# Fitting a nanobody to an Oxalobacter glutaredoxin domain

How can a binder cover greasy side chains without stranding the polar groups beside them? This site on a glutaredoxin domain-containing protein from Oxalobacter mixes valine, methionine and tryptophan with acidic residues, histidines and loop backbone, so burying it means balancing nonpolar contact against lost hydrogen bonds to water.

Target sequence: MKESIEMYVVEGHEACELACRFLESKGIPFKKIVVGVDMNLAVEMWARSGCHTLPQIFIGYDHVGGLPDLLDMAESGELERRVKAD

Starting nanobody (VHH): QVQLQESGGGLVQAGGSLRLSCAKSGRTFSTLAMGWFRQAPGKEREFVAAIRARSGSTNYADSVKGRFTILRDKGMNTAYLQMNSLEPEDTAVYYCAALEFDFEEGELELFWGQGTQVTVSS

Folding the sequences together gives this model.
């Protein structure tokens, strides 16, 4: 119950769209942070992730990574465990 | 690869106006936004204003709302900052920034200009 998912995205990018659709298809709520809306969001993403690629995904304070990392977490069952805690 | 060149800075009396320009050149990707930051001596660089390439929507720091206006050309090769009702606390080096996205590599980069000095005397 306590952990939220946040995803940094840019509009029109295939990997970002796929990651969003993946979470939506599983009924997993997340906060979409569109980096083009505010330039400070790009700086924030880089500070949190250490990465310049998109998407960047977080569960609570833990950095998951990008689309491949999200899919790996789902395949192992770890994603379901994290989002269903509580 | 992306080069930003500011111009229009200088010395102005309190209550006066200046217009800054930023020209973007070199190899560019997809420009998402252009904007302005400023840094006063001994302080952290702070956000001033940004304008989105796609929508043209704008965003401003609270300290400059109603006094500053960001503008752009259609191609997002030039951004402008109209600064009115200038106050001594607006004194800073003003930096242009461009947020670029490489759709092929999936990479986001923020490019900076060299800065232009704005000094507001009382």
């Amino acid at each position: 119950m306590k952990e939220s998912i946040e995803m940094y995205v840019v509009e029109g990018h295939e990997a970002c769209e796929l990651a969003c659709r993946f979470l939506e298809s599983k009924g997993i709520p997340f906060k979409k942070i569109v980096v083009g809306v505010d330039m400070n969001l790009a700086v924030e993403m880089w500070a949190r992730s250490g990465c310049h690629t998109l998407p960047q995904i977080f569960i609570g304070y833990d950095h998951v990574g990008g689309l491949p990392d999200l899919l790996d977490m789902a395949e192992s069952g770890e994603l379901e465990r994290r989002v269903k805690a509580d | 690869q992306v080069q930003l060149q500011e111009s229009g800075g200088g010395l102005v009396q309190a209550g006066g106006s200046l217009r800054l320009s930023c020209a973007k050149s070199g190899r560019t990707f997809s420009t998402l936004a252009m904007g302005w930051f400023r840094q006063a001596p001994g302080k952290e660089r702070e956000f001033v204003a940004a304008i989105r390439a796609r929508s043209g929507s704008t965003n401003y720091a609270d300290s400059v709302k109603g006094r500053f206006t960001i503008l752009r050309d259609k191609g997002m090769n030039t951004a402008y900052l109209q600064m009115n009702s200038l106050e001594p606390e607006d004194t800073a080096v003003y930096y242009c920034a461009a947020l670029e996205f490489d759709f092929e590599e999936g990479e986001l980069e923020l490019f900076w200009g060299q800065g232009t000095q704005v000094t507001v005397s009382s």

All structures and binding effects described here come from computation, not measurement. Residues are numbered sequentially along each chain, without an antibody scheme. Each step makes one substitution in the template, the best binder so far.

## 1. Valine in place of Phe101

Phe101, in the binder's CDR3 loop, rests against target Val10, His13 and Leu54. Valine comes out behind in the prediction. The variant cannot be placed reliably, perhaps because a short side chain cannot span this patch.

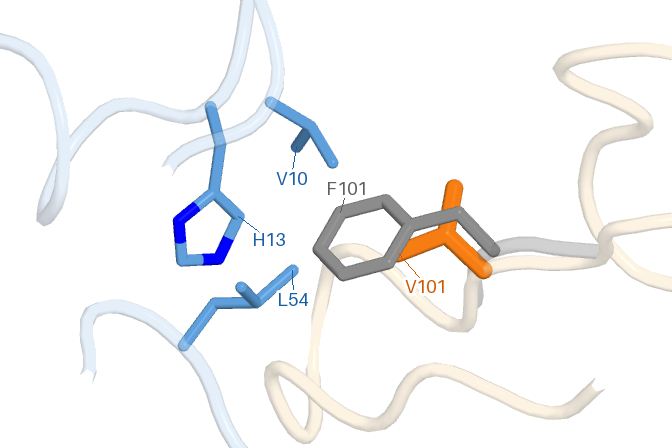
Valine (orange) replaces Phe101 (gray) near target Val10, His13 and Leu54 (blue). Dashes in these pictures mark polar contacts in a single prediction; the text follows the consensus of the predictions, so the two can differ.

## 2. Valine in place of Phe103

Further along CDR3, Phe103 covers target Gly12 and His13. The modelled interaction gets weaker. Valine makes no consistent contact, and although binder Glu107 now meets target Thr53, this apparently cannot replace the ring.

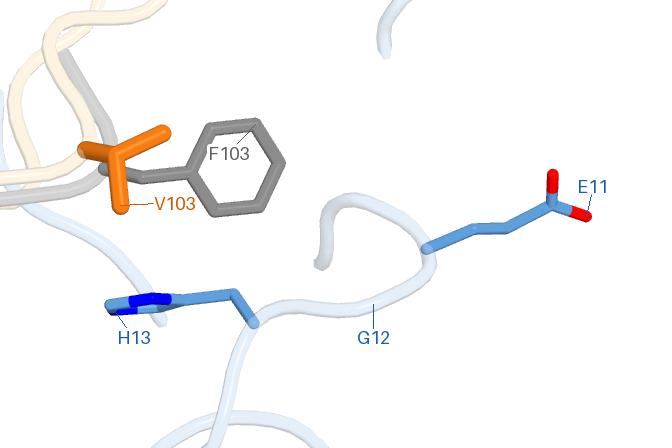
Valine replaces Phe103 near target Glu11, Gly12 and His13.

## 3. Tryptophan in place of Leu99

Leu99 of CDR3 touches Ala42 on a target helix. With tryptophan, the modelled interface deteriorates sharply. No dependable binding arrangement emerges, suggesting too little room for an indole ring.

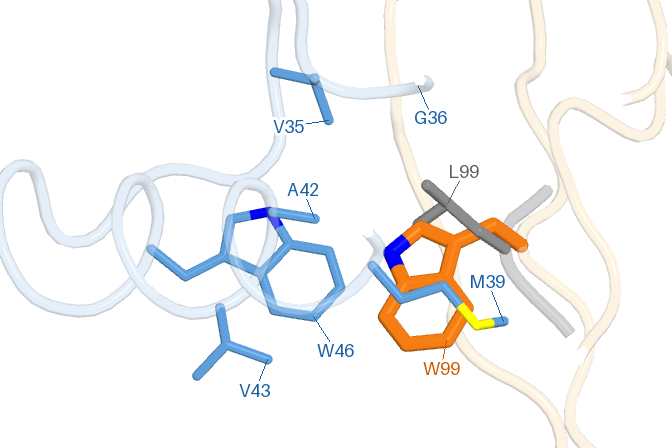
Tryptophan replaces Leu99 near target Met39, Ala42 and Trp46.

## 4. Arginine in place of Leu108

Leu108 of CDR3 nestles among target Val35, Ala42, Trp46 and Leu54, while its backbone hydrogen-bonds to target His52. The variant is predicted to bind far more weakly. Its placement is uncertain, but burying a long, charged side chain in this nonpolar pocket would probably be costly.

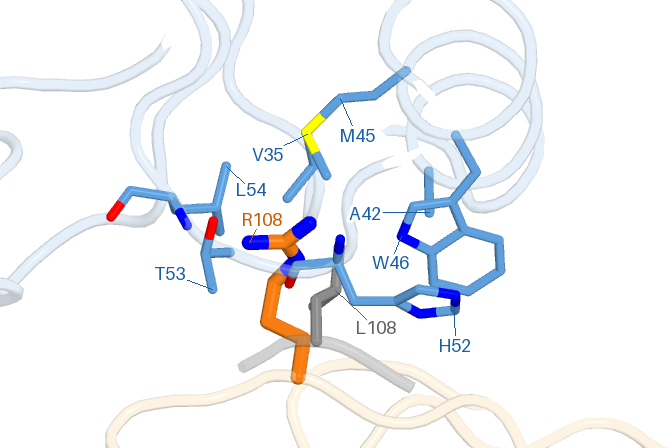
Arginine replaces Leu108, overlaid on the template's pose, near target Val35, Ala42, Trp46 and Leu54.

## 5. Histidine in place of Gly106

Gly106 of CDR3 hydrogen-bonds to target Leu54, backbone to backbone. Histidine scores far below the template. The complex has no trustworthy geometry; plausibly, this close approach needs glycine's small size or conformational freedom.

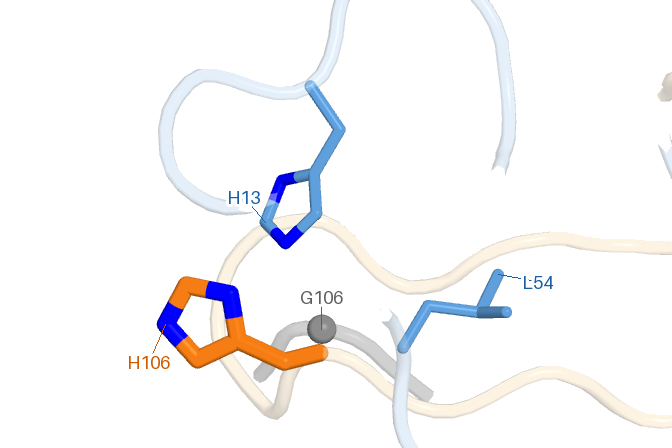
Histidine replaces Gly106 near target His13 and Leu54.

## 6. Phenylalanine in place of Leu108

This substitution puts an aromatic ring where leucine meets target Val35, Ala42, Trp46 and Leu54. It comes out far behind in the prediction. No convincing placement is found, which suggests that the pocket demands a particular shape as well as hydrophobicity.

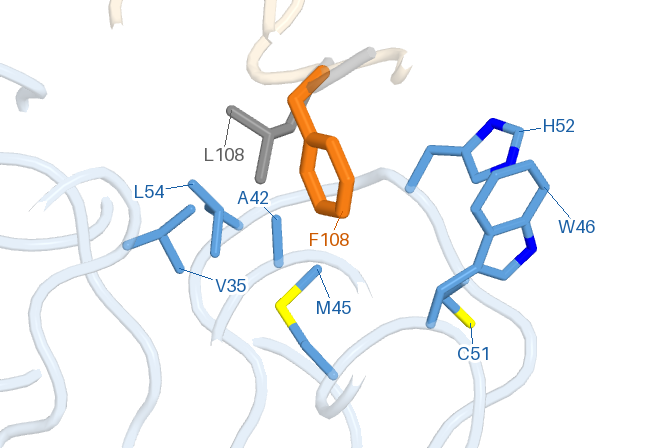
Phenylalanine replaces Leu108 near target Val35, Ala42, Trp46 and Leu54.

## 7. Arginine in place of Met34

Met34 of CDR1 only grazes target Met39. Arginine scores about level with the template, which is retained. Its contact is equally marginal, so this side chain seems to contribute little to the interface.

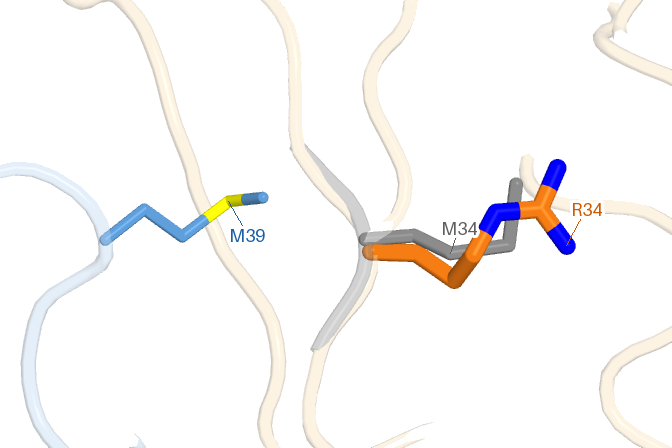
Arginine replaces Met34 near target Met39.

## 8. Serine in place of Ala33

Ala33 of CDR1 lies against target Met39. The modelled interface improves, and the serine variant becomes the template.

Ser33 only brushes target Gly36 and Met39. Binder Phe103 gains target Val10, and binder Leu110 reaches Met39 as binder Ala50 leaves it. A small hydroxyl may suit the nearby target backbone, though the benefit could lie in these surrounding shifts.

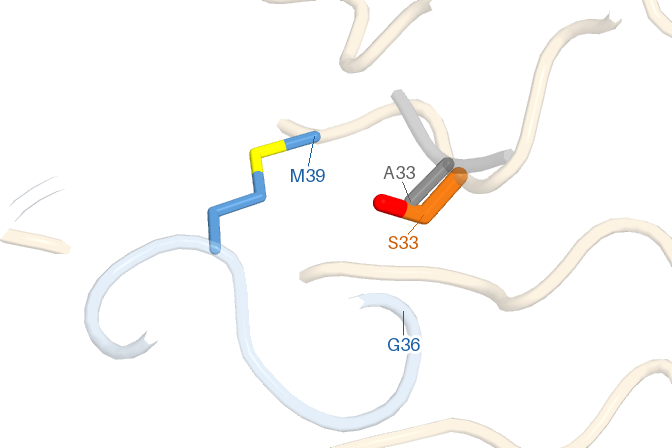
Serine replaces Ala33 near target Gly36 and Met39.

## 9. Threonine in place of Phe103

Phe103 now spans target Val10, Gly12 and His13. The threonine variant is predicted to bind more weakly. Threonine finds no lasting contact, and binder Glu109 loses a hydrogen bond to target His52. Like valine, it is probably too short to reach the target loop.

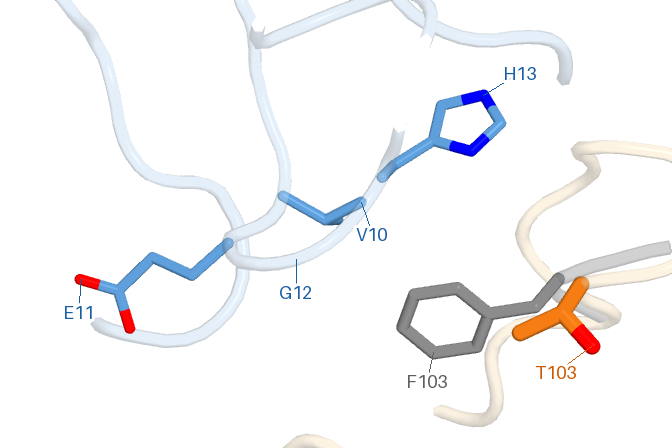
Threonine replaces Phe103 near target Val10, Gly12 and His13.

## 10. Isoleucine in place of Leu32

Leu32 of CDR1 contacts target Val10 and Gly36. Predicted binding is essentially unchanged, and the template stays. Isoleucine keeps only Val10. Binder Phe37 gains target Asn40, while binder Arg54, Leu99 and Phe103 lose target Glu11, Ala42 and Val10, respectively. The contacts do not explain why these losses cost so little.

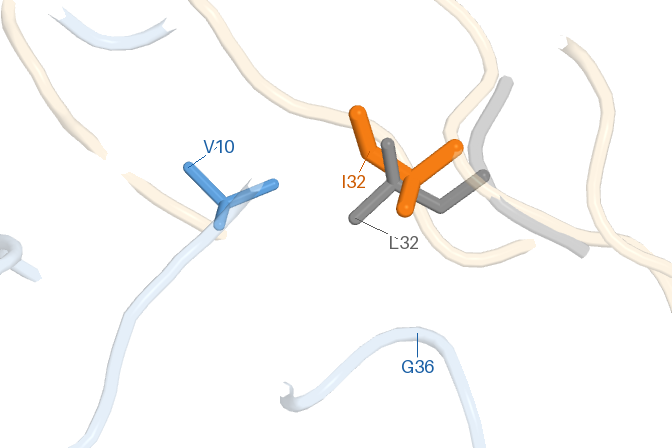
Isoleucine replaces Leu32 near target Val10 and Gly36.

## 11. Phenylalanine in place of Leu110

Leu110 of CDR3 leans on Met39 and Trp46 of the target helix. Phenylalanine scores below the template. It keeps both partners, and binder Ala50 regains Met39, but binder Phe103 loses target Val10 and binder Glu109 loses its bond to target His52. The larger ring may nudge CDR3 out of position.

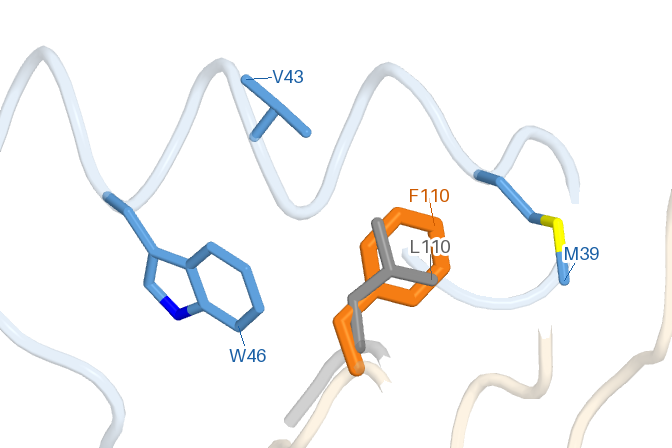
Phenylalanine replaces Leu110 near target Met39, Val43 and Trp46.

## 12. Threonine in place of Leu108

A smaller, polar residue takes leucine's place among target Val35, Ala42, Trp46 and Leu54. The modelled interaction weakens.

Threonine preserves the backbone bonds to target His52 and adds hydrogen bonds to Trp46 and the His52 backbone. However, it loses Val35 and Ala42, and binder Phe103 and Glu109 also shed contacts. New hydrogen bonds apparently do not repay an underfilled pocket.

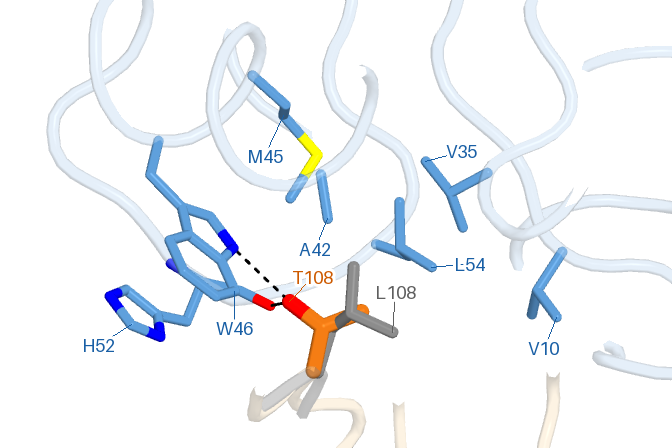
Threonine replaces Leu108 near target Val35, Ala42, Trp46, His52 and Leu54.

## 13. Methionine in place of Asn59

Asn59 of CDR2 makes only glancing contact with target Val37. Methionine comes out far ahead in the prediction and joins Ser33 in the template.

Met59 lies against target Asp38, binder Ser33 now hydrogen-bonds to the backbone of target Gly36, and binder Ala50 meets Val37. Some contacts go, including the salt bridge from binder Arg54 to target Glu11. Methionine's flexible reach may help seat the binder along this target loop.

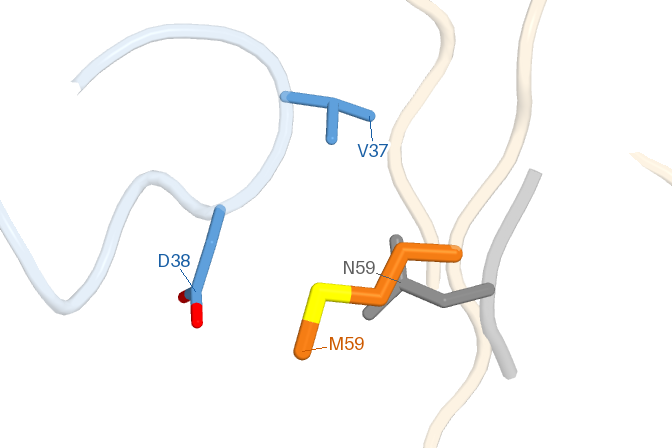
Methionine replaces Asn59 near target Val37 and Asp38.

## 14. Arginine in place of Ser57

Ser57 of CDR2 sits at the fringe of target Val37. The modelled interaction holds about steady, so serine stays. Arginine likewise only skims Val37, while binder Arg52 gains target Gly36. Position 57 probably faces mostly solvent.

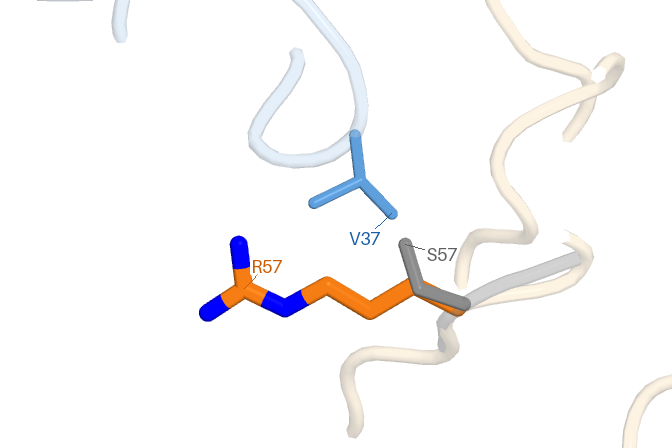
Arginine replaces Ser57 near target Val37.

## 15. Phenylalanine in place of Leu108, with Ser33 and Met59

In the current template, Leu108 still touches target Val35, Ala42, Trp46 and Leu54. The phenylalanine variant is predicted to bind much more weakly.

This time the ring can be placed: it meets target Ala42, Met45, His52 and Leu54 but misses Val35 and Trp46. Some hydrogen bonding to His52 disappears, and binder Leu110 also loses Trp46. The ring seems too bulky to sit as leucine does.

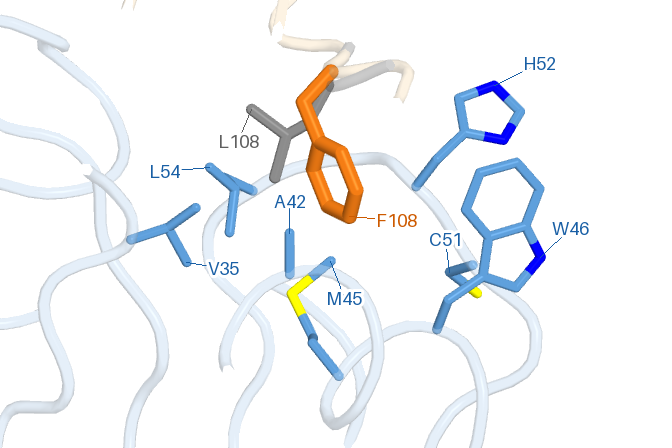
Phenylalanine replaces Leu108 near target Ala42, Met45, Trp46, His52 and Leu54.

## 16. Histidine in place of Phe101

Phe101 bridges target Val10, His13 and Leu54. With histidine, the modelled interface deteriorates greatly. The binder's position is left unresolved. Taken with the valine result, this suggests that the patch needs a side chain both large and nonpolar.

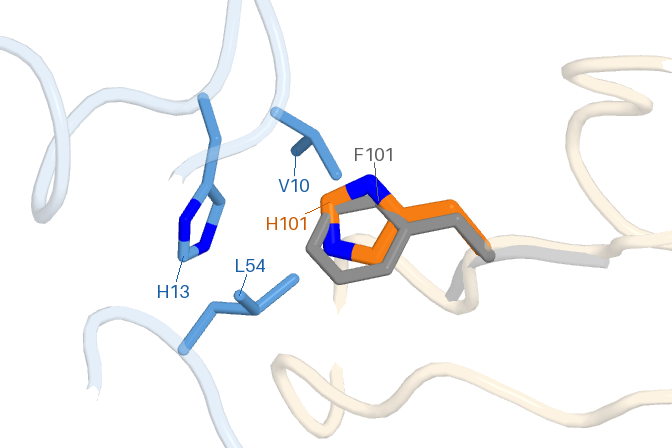
Histidine replaces Phe101 near target Val10, His13 and Leu54.

## 17. Serine in place of Arg52

Arg52 of CDR2 forms a salt bridge with target Glu11 and touches target Val37. The serine variant is predicted to bind more tightly and becomes the template.

Serine keeps Val37 without the salt bridge, and binder Ala50 gains target Met39 as binder Leu99 loses it. The ion pair may have been worth less than the cost of immobilizing and partly desolvating arginine.

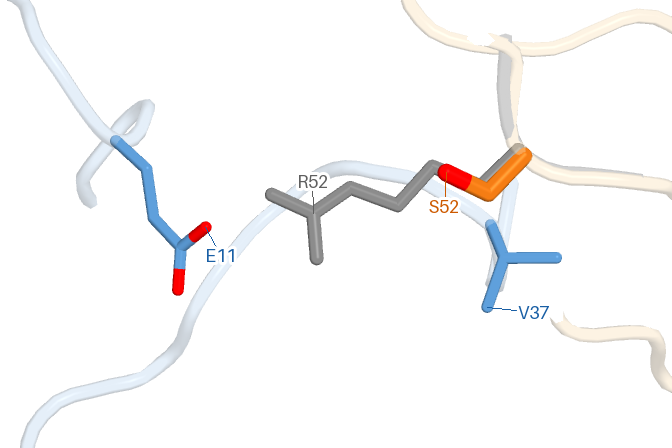
Serine replaces Arg52 near target Glu11 and Val37.

## What this target wants from a binder

The best design carries Ser33, Ser52 and Met59. It scores far above the starting nanobody, and its interface is predicted with confidence.

Final sequence: QVQLQESGGGLVQAGGSLRLSCAKSGRTFSTLSMGWFRQAPGKEREFVAAISARSGSTMYADSVKGRFTILRDKGMNTAYLQMNSLEPEDTAVYYCAALEFDFEEGELELFWGQGTQVTVSS

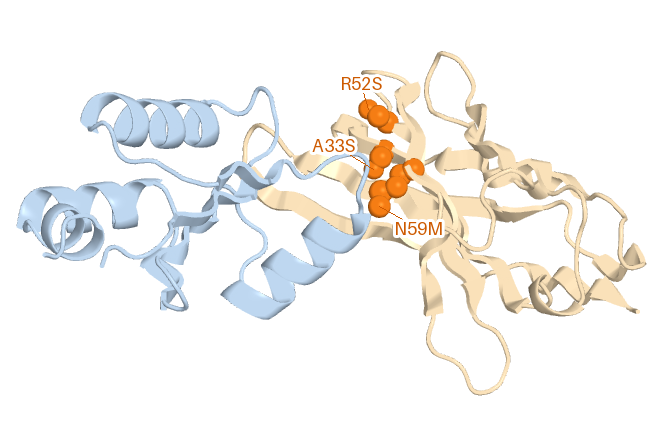
The final complex shows the target in pale blue and the binder in pale orange, with the substituted side chains as orange spheres.

The predictions favor a closely fitted, hydrophobic CDR3. Leucine suits position 108, beside target Ala42, Trp46 and Leu54, better than the charged, aromatic or small polar alternatives tried. Phenylalanines at 101 and 103 cover the patch around target Val10 and His13, while Gly106 and Leu108 provide backbone hydrogen bonds to target Leu54 and His52.

Along the target loop from Gly36 to Asp38, the predictions favor uncharged binder residues: small serines at 33 and 52, and a long, flexible methionine at 59. Salt bridges to target Glu11 appear dispensable, and the substitutions tried at binder positions 32, 34 and 57 make little difference.

The changes to avoid, on this computed evidence, are added bulk at binder positions 99, 106, 108 and 110, and smaller or more polar side chains at 101, 103 and 108.